Shaping an antibody Fv against a DUF2513 protein

A methionine on a helix of the target, a DUF2513 domain-containing protein from Rhodobacterales, was held in two ways by the starting antibody: tyrosines lay against it, and an arginine hydrogen bonded to its backbone. The rest of the site ran across nearby strands and loops. None of these binders was made or tested, and all structures and binding effects are predictions.

Target sequence: MAAWQRDIDEIRKLLLEIEAGRGGYCTLPQAAAAAMMLPLDGCLPEAGARKLAYHLELLESAGFARFSRLAGGNWVVHGLTWAGHEFLDNIRCDNAWGAAKDRREALGGFSMAILAELARDLMRARAFAAGG

Starting Fv: VH: QVQLVQSGAEVKKPGSSVKVSCKASGYAFIYGETSWVRQAPGQGLEWIGGIDIKNDKTNYNAKFQGRVTITVDKSTTTAYMELSSLRSEDTAVYFCARLVPGYGGNGLDVWGQGTTVTVSS VL: DIQMTQSPSSLSASVGDRVTITCKASQSIGYQLAWYQQKPGKAPKFLIYAASKLASGVPDRFSGSGSGTDFTLTISSLQPEDFATYFCQQYLDDPYTFGQGTKLEIK

In silico complex, binder last:
């Protein structure tokens, strides 16, 4: 099936994991790991492995995170870039993120850049209300 | 059974080249990486480079860039490492090894038996 | 290049002893560290990956710990087959450098 769709929750999850110090990802499908006579720990079924690889490639191409790609689907994480940190800061609050996603769905969708800006604005509004 | 078997010992003159083979068996060769590591007599281990077999992508230690070529023959599941312009300090045991993924880390889980290369006039 | 420094460079111990070997990276490598055991005339044997996870078939008397720059390999009760040279290797960034080795000898 040809369509590759960005999953906004997957992007956020990966950014949070990388910020928390996750050192690597395995995109080798479980069937391939079995064919290599490897333990299956940390490997995903084919569909999940493809989804993970797609989103890691997106983070790399967007300049949000740096990786070294080794054979066998090994991704060594070097960390978030400045741009990755800024993007994550706009979307990290669970409540603001949820509200931003609800707005996006109600309006028939909009870009990730607009989604992040909306989440930041909702988070900013909460901070000002709490302050005073 | 996962196994890497290397070609036999070589004696070479300075300025020549050596090509060491590494035959893999017992696993799906195309999904992995073959790495090359050497060990001079009485010395530690030195990473030379590796090849991502599925994507035909090589990565070399800059110390060897321009002198080393790593290739594979997928039909015979054999990796090769060729080192040119040999010097006496290239005398070492050369190992091939399989890079394997692990959660949060990597490692060389299966090693060939080693190929001794002696460079002398 | 990330430099890996092991200590001690050699040590003598008796069967049954607890042995600790350390490895220090010149910069943070997170958990991207492997340990290998090598006996004379043989290829290295994979012991530990991700700083603390045992490779398949490795006895549980071996353990690894650490993160960032400081790592240890511990053998809780030394056996005759454990006399060897031990190497650490980082997998954060190429070249994927090894420590200089620690030779563990029988007392």
């Amino acid at each position: 099936m040809a369509a590759w769709q960005r999953d906004i929750d997957e992007i956020r999850k990966l950014l949070l994991e990388i910020e928390a110090g996750r050192g690597g990802y395995c995109t080798l499908p479980q069937a391939a790991a079995a064919a290599m006579m490897l333990p299956l720990d940390g490997c995903l079924p084919e569909a999940g492995a493809r989804k993970l690889a797609y989103h890691l490639e997106l983070l790399e191409s967007a300049g949000f995170a740096r990786f070294s790609r080794l054979a066998g689907g090994n991704w060594v994480v070097h960390g978030l870039t400045w741009a990755g940190h800024e993007f994550l800061d706009n979307i990290r609050c669970d409540n603001a993120w949820g509200a931003a996603k609800d707005r996006r769905e109600a309006l028939g969708g909009f870009s990730m850049a607009i989604l992040a800006e909306l989440a930041r604005d909702l988070m900013r509004a909460r901070a000002f209300a709490a302050g005073g | 059974q996962v196994q890497l078997v290397q070609s036999g010992a070589e004696v070479k003159k300075p300025g020549s080249s050596v090509k060491v083979s590494c035959k893999a068996s017992g696993y799906a060769f195309i999904y992995g990486e073959t790495s090359w590591v050497r060990q001079a007599p009485g010395q530690g281990l030195e990473w030379i480079g590796g090849i991502d077999i599925k994507n035909d992508k090589t990565n070399y230690n800059a110390k060897f860039q321009g002198r080393v070529t790593i290739t594979v023959d997928k039909s015979t599941t054999t990796a090769y490492m060729e080192l040119s312009s040999l010097r006496s300090e290239d005398t070492a045991v050369y190992f091939c090894a399989r890079l394997v993924p692990g959660y949060g880390g990597n490692g060389l889980d299966v090693w060939g038996q080693g190929t001794t290369v002696t460079v002398s006039s | 290049d990330i430099q890996m420094t092991q200590s001690p460079s050699s040590l003598s111990a008796s069967v049954g002893d607890r042995v600790t070997i350390t490895c220090k990276a010149s910069q943070s490598i997170g958990y991207q560290l492997a340990w290998y055991q090598q006996k004379p005339g043989k290829a290295p044997k994979f012991l530990i990956y991700a700083a603390s996870k045992l490779a398949s078939g490795v006895p549980d008397r071996f353990s690894g710990s650490g993160s960032g720059t400081d790592f240890t390999l511990t053998i809780s009760s030394l056996q005759p087959e454990d006399f060897a040279t031990y190497f650490c290797q980082q997998y954060l960034d190429d070249p994927y450098t090894f420590g200089q080795g620690t030779k563990l000898e029988i007392k």

Numbering runs sequentially along each chain, not by an antibody scheme. Binder residues are marked VH or VL, and unmarked residues, such as that methionine, M36, belong to the target. Each step edited the current lead, initially the starting Fv, and edits were carried forward only when they improved on it.

Step 1 combined VH D109V in CDR-H3 with VL Y91W in CDR-L3, and the variant scored far below the start. The aspartate had only grazed L38, and the tyrosine L70 and V76. The variant could not be placed reliably on the target, so its contacts were unknown. The original residues may have supported the shape of their loops, but neither edit could be blamed alone.

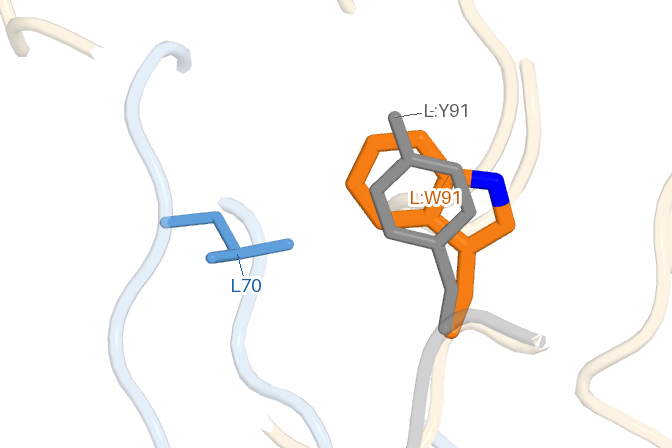
VL Y91W near target L70, with the variant overlaid on the earlier pose, the old side chain in gray, the new one in orange and the target in blue. Each close-up shows one of several predicted models, with close polar atoms joined by dashes; the text counts only contacts that most of the models share.

Step 2, VH Y103G in CDR-H3, was predicted to be tolerated, with no real gain. The tyrosine had brushed R22, whereas the glycine lay loosely by G24, Y25 and C26. Elsewhere, VH P101 met G72, and the backbones of VH G102 and VL L92 gained hydrogen bonds to N74 and S68, respectively. The ring apparently contributed little in this setting, and the current lead was unchanged.

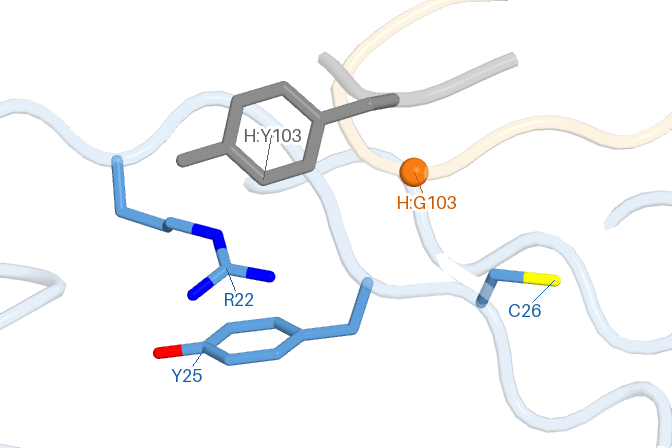
VH Y103G beside target R22, Y25 and C26.

Step 3 made VL L92I in CDR-L3, which scored level with the current lead and was not kept. Isoleucine still rested against H78, but the backbone hydrogen bond to it disappeared. VH P101 gained G72, while VH L99 lost L70, VL D93 lost H78 and VL Q32 lost its bond to G23. The even outcome suggested that these hydrogen bonds were not decisive.

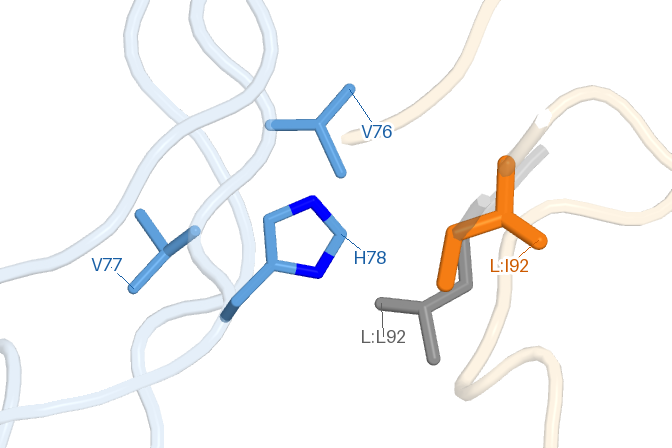
VL L92I with target V76, V77 and H78.

Step 4, VL Q32V in CDR-L1, gave a better predicted binder and became the current lead. Glutamine had contacted V76 and hydrogen bonded to the backbone of G23; valine kept only the V76 contact. A compact nonpolar side chain probably suited this hydrophobic strand surface, since burying an amide costs the water around it. The VH contacts also shifted: VH L99 moved from L70 to A71, VH E33 and VH D52 left A71, VH P101 met G72, and VH Y103 met C26.

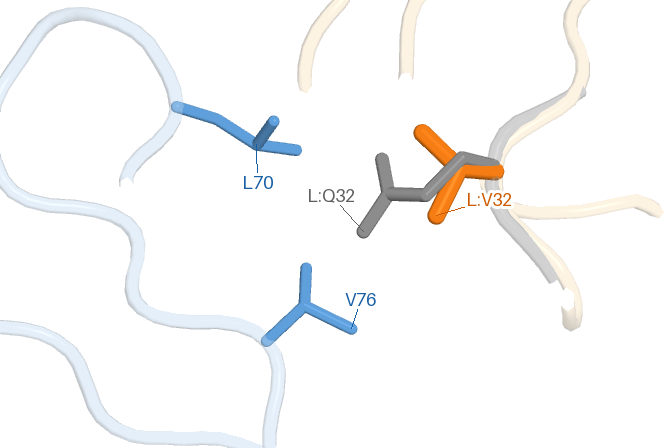
VL Q32V near target L70 and V76, with the old binder overlaid on the new pose.

Step 5 introduced VH G102L in CDR-H3, which was predicted to be advantageous and was carried forward. Glycine had made glancing contacts with C26, A71, G72 and N74. With leucine, the backbone hydrogen bonded to N74, although VH P101 lost L38. Because the new bond came from the main chain, the benefit may have been conformational: leucine allows fewer backbone shapes than glycine and could have steadied the loop.

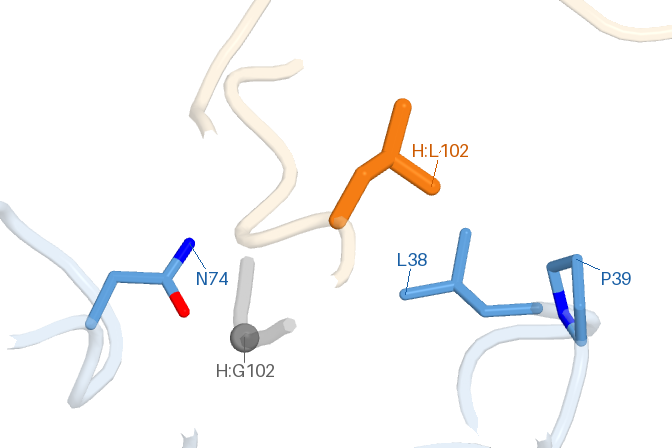
VH G102L with target L38, P39 and N74, with the old binder overlaid on the new pose.

Step 6 paired VH G26Y in CDR-H1 with VL L92R, and the result was a poorer predicted binder. VH position 26 skimmed M37 before and after. VL L92, by now only lightly touching S68 and L70, gave way to an arginine that lay against H78 and hydrogen bonded to it. Meanwhile VH P101 traded L28 for N74, VH Y103 lost C26 and G42, and VH E33 regained A71. The CDR-H3 losses may have outweighed the gains, and both edits were dropped.

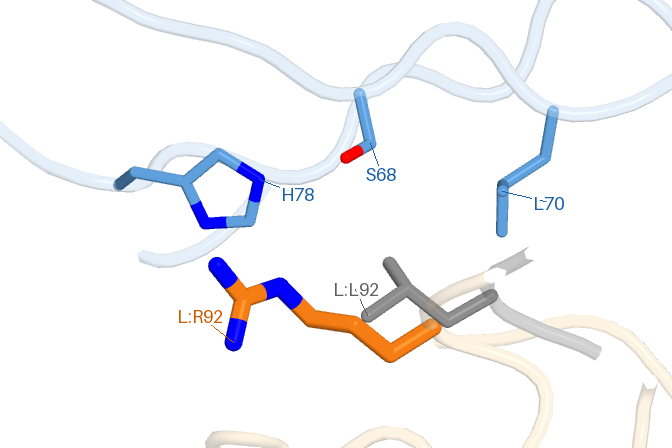
VL L92R among target S68, L70 and H78.

In step 7, VH Y31I in CDR-H1 was predicted to be neutral and was not retained. Tyrosine had covered A32, A35 and M36, and isoleucine kept A32 and M36. An aliphatic side chain thus seemed about as suitable as a ring against this nonpolar patch.

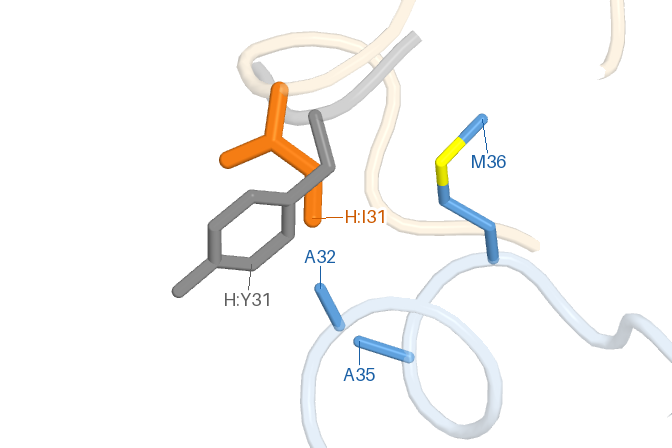
VH Y31I against target A32, A35 and M36.

Step 8 tried VL L92Y alone, and it scored below the current lead. Like the arginine before it, tyrosine exchanged light contact with S68 and L70 for packing and a hydrogen bond at H78. The contacts did not explain the decline, though a large side chain with a polar end may have fitted less comfortably here than leucine or isoleucine. Leucine stayed.

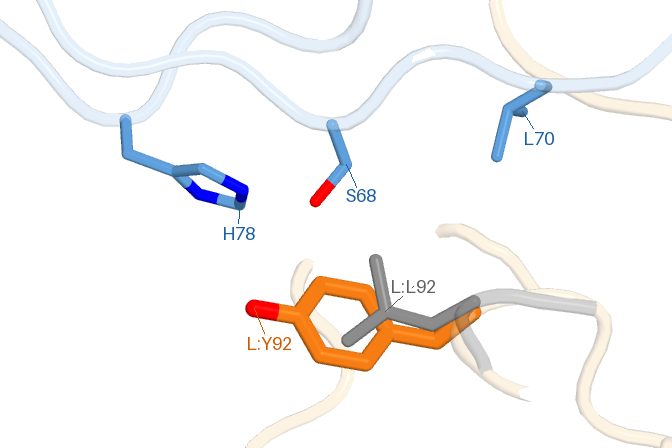
VL L92Y with target S68, L70 and H78.

Step 9 joined VH Y31I to VH G105Y in CDR-H3, a combination predicted to be severely damaging. Isoleucine behaved as before. The glycine backbone had hydrogen bonded to N74, whereas the tyrosine lay against L38 and P39 instead. VH P101 lost L28, VH Y103 lost G42, and VH N106 lost its bond to the A71 backbone. Since VH Y31I alone had been neutral on the same lead, VH G105Y was the likely cause, perhaps because the loop needed glycine to turn here. The pair was discarded.

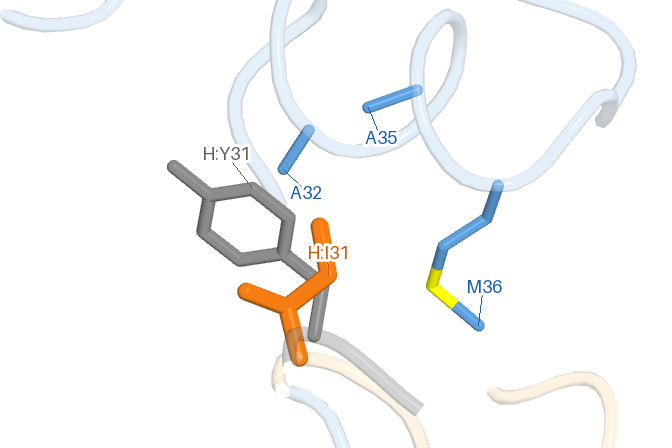
VH Y31I, one edit of the pair, near target A32, A35 and M36.

Step 10, VH P101L in CDR-H3, produced a much poorer predicted binder, so proline remained. It had contacted L28 and G72; leucine kept both and added A71, G73 and N74. Wider contact therefore did not mean a better design. Proline's ring restricts the backbone, and losing that restraint plausibly cost more than the extra packing returned.

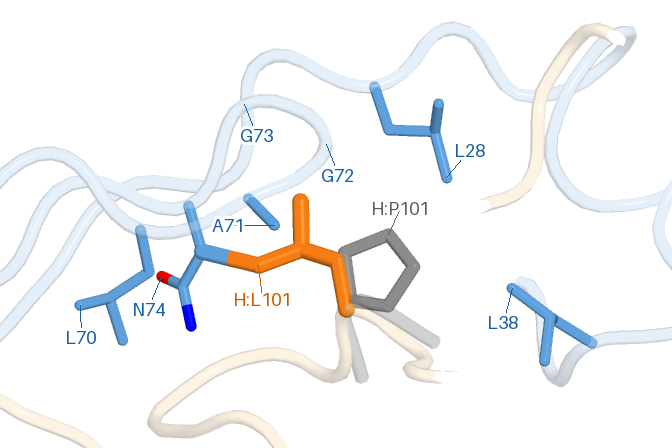
VH P101L amid target L28, L38, L70, A71, G72, G73 and N74.

With VH G104R in CDR-H3, step 11 scored about the same as the current lead and was not adopted. Glycine had grazed N74, and arginine extended this faint contact to G23 and G24, while VH P101 lost L28. The long charged side chain appeared to find no firm partner.

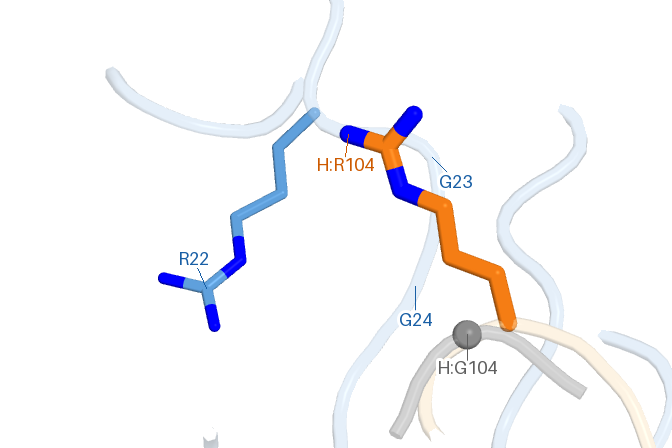
VH G104R near target R22, G23 and G24.

Step 12 made VL G30F in CDR-L1, which scored above the current lead and replaced it. Glycine had made no lasting contact with the target, but phenylalanine reached V76 and H78. The gain probably came from covering more of the strand surface next to the spot already held by VL V32.

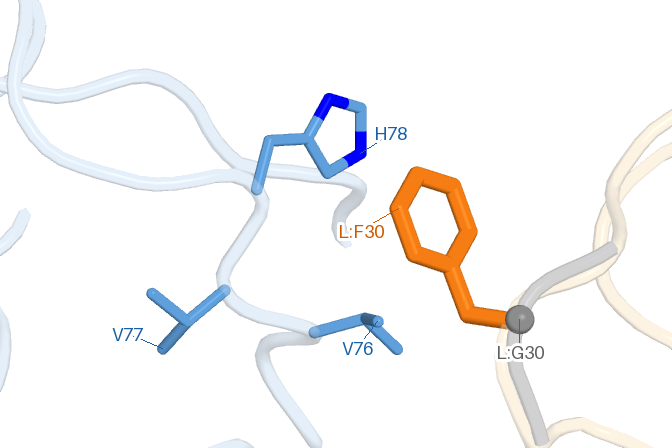
VL G30F beside target V76, V77 and H78.

Step 13 combined VH R98H in CDR-H3 with VL V32L and yielded a far poorer predicted binder, which was set aside. The arginine had hydrogen bonded to the M36 backbone, and the valine had sat against L70 and V76. No dependable model of the new complex emerged. Histidine may have been too short to reach that backbone, or leucine too large for the valine's place; the step could not separate these possibilities.

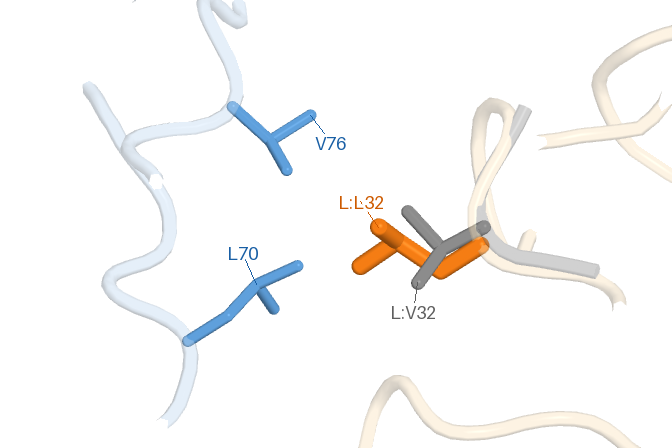
VL V32L near target L70 and V76, with the variant overlaid on the earlier pose.

In step 14, VH G32A in CDR-H1 and VL Y31F in CDR-L1 were together predicted to be tolerated, leaving the current lead in place. Alanine firmed up a marginal contact with M36. Phenylalanine preserved the tyrosine's packing with G23 and V76 but, lacking the hydroxyl, lost the hydrogen bond to the G23 backbone. Either both effects were small or they cancelled.

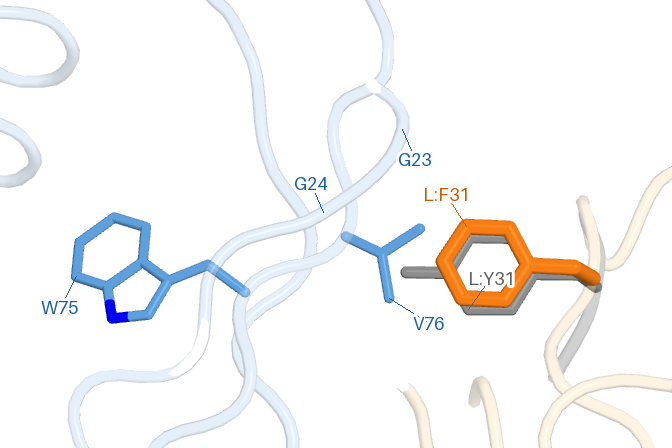
VL Y31F with target G23, G24, W75 and V76.

Step 15, VL F30K, scored on a par with the current lead, and phenylalanine was retained. Lysine also lay along V76 and H78, and it added a hydrogen bond to the V77 backbone. Its hydrocarbon stem could presumably stand in for the ring, suggesting that reach mattered more here than aromaticity.

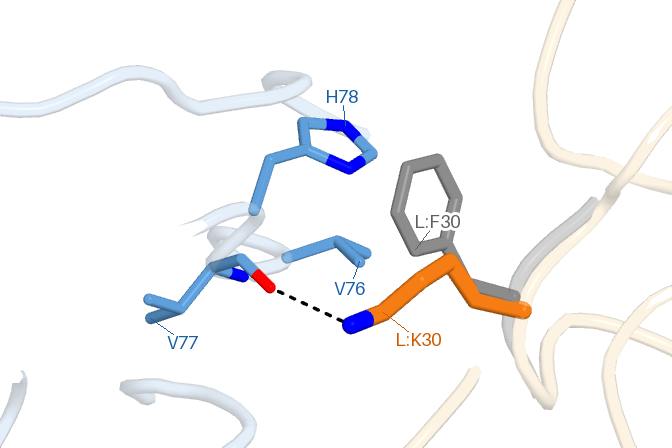
VL F30K alongside target V76, V77 and H78.

Step 16 brought VH R98L and VH V100F into CDR-H3, and the pair was predicted to be highly damaging. Arginine had bonded to the M36 backbone and valine had contacted L38, but the variant's placement was too uncertain to assign contacts. A leucine side chain cannot donate that hydrogen bond, and phenylalanine may have crowded L38. Neither edit was kept. Both variants lacking VH R98 had fared badly, although each carried a second edit.

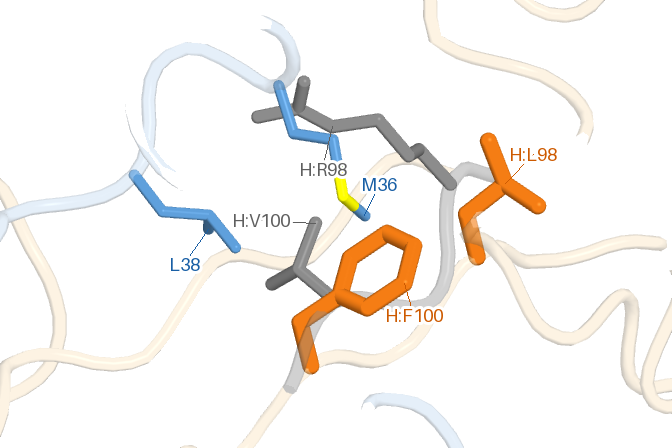
VH V100F and VH R98L with target M36 and L38.

Step 17 coupled VH G104L with VL Y91L, giving a better predicted binder that became the current lead. Where glycine had merely brushed N74, VH L104 settled against G24 and Y25 and hydrogen bonded to N74 through its backbone. VL L91 kept only a trace of the tyrosine's contact with L70. The contacts pointed to the VH edit, with leucine packing where arginine had not, but no variant isolated it.

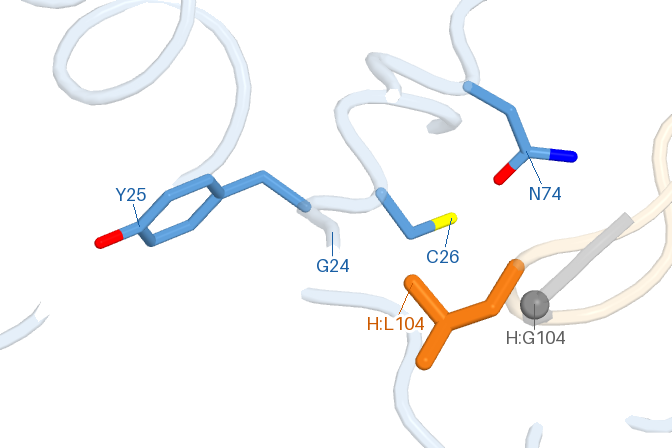
VH G104L among target G24, Y25, C26 and N74.

That variant was the best overall and a far better predicted binder than the start, with a confidently modelled interface. It carried VH G102L, VH G104L, VL G30F, VL Q32V and VL Y91L.

Final Fv: VH: QVQLVQSGAEVKKPGSSVKVSCKASGYAFIYGETSWVRQAPGQGLEWIGGIDIKNDKTNYNAKFQGRVTITVDKSTTTAYMELSSLRSEDTAVYFCARLVPLYLGNGLDVWGQGTTVTVSS VL: DIQMTQSPSSLSASVGDRVTITCKASQSIFYVLAWYQQKPGKAPKFLIYAASKLASGVPDRFSGSGSGTDFTLTISSLQPEDFATYFCQQLLDDPYTFGQGTKLEIK

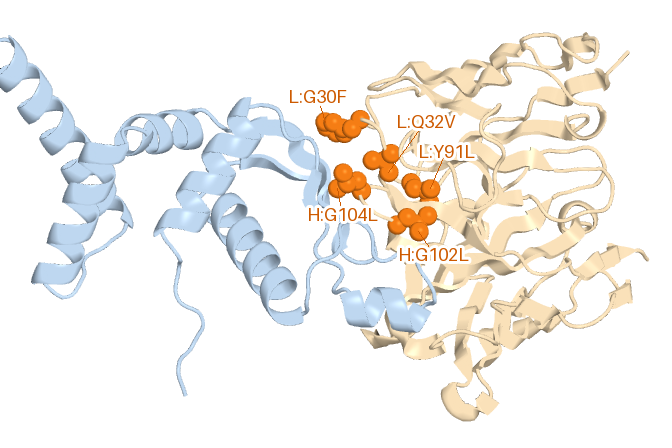
The whole final complex, with the target in pale blue, the binder in pale orange and the side chains that differ from the start as orange spheres.

The predictions favored a binder that combined nonpolar packing with hydrogen bonds involving the main chain. Around the helix, VH Y27 and VH Y31 covered M36, VH V2 met M37 and VH V100 met L38, while VH A28 and VH R98 bonded to the backbones of A35 and M36. Isoleucine served equally at VH position 31, and arginine remained the safest choice at VH position 98. On the strand surface of L70, V76 and H78, the predictions favored a compact valine at VL position 32 and a side chain with reach, phenylalanine or lysine, at VL position 30, with the ring of VL Y31 between them.

In CDR-H3, they favored proline at VH position 101, leucine at VH position 102 and probably at VH position 104, and glycine at VH position 105, in a loop that bonded to N74 through its backbone and through VH N106. The changes to avoid were leucine in place of that proline, bulk at VH position 105 and large polar side chains at VL position 92, along with the paired edits that removed VH R98 or combined VH D109V with VL Y91W. An added contact or hydrogen bond was not enough by itself to improve predicted binding.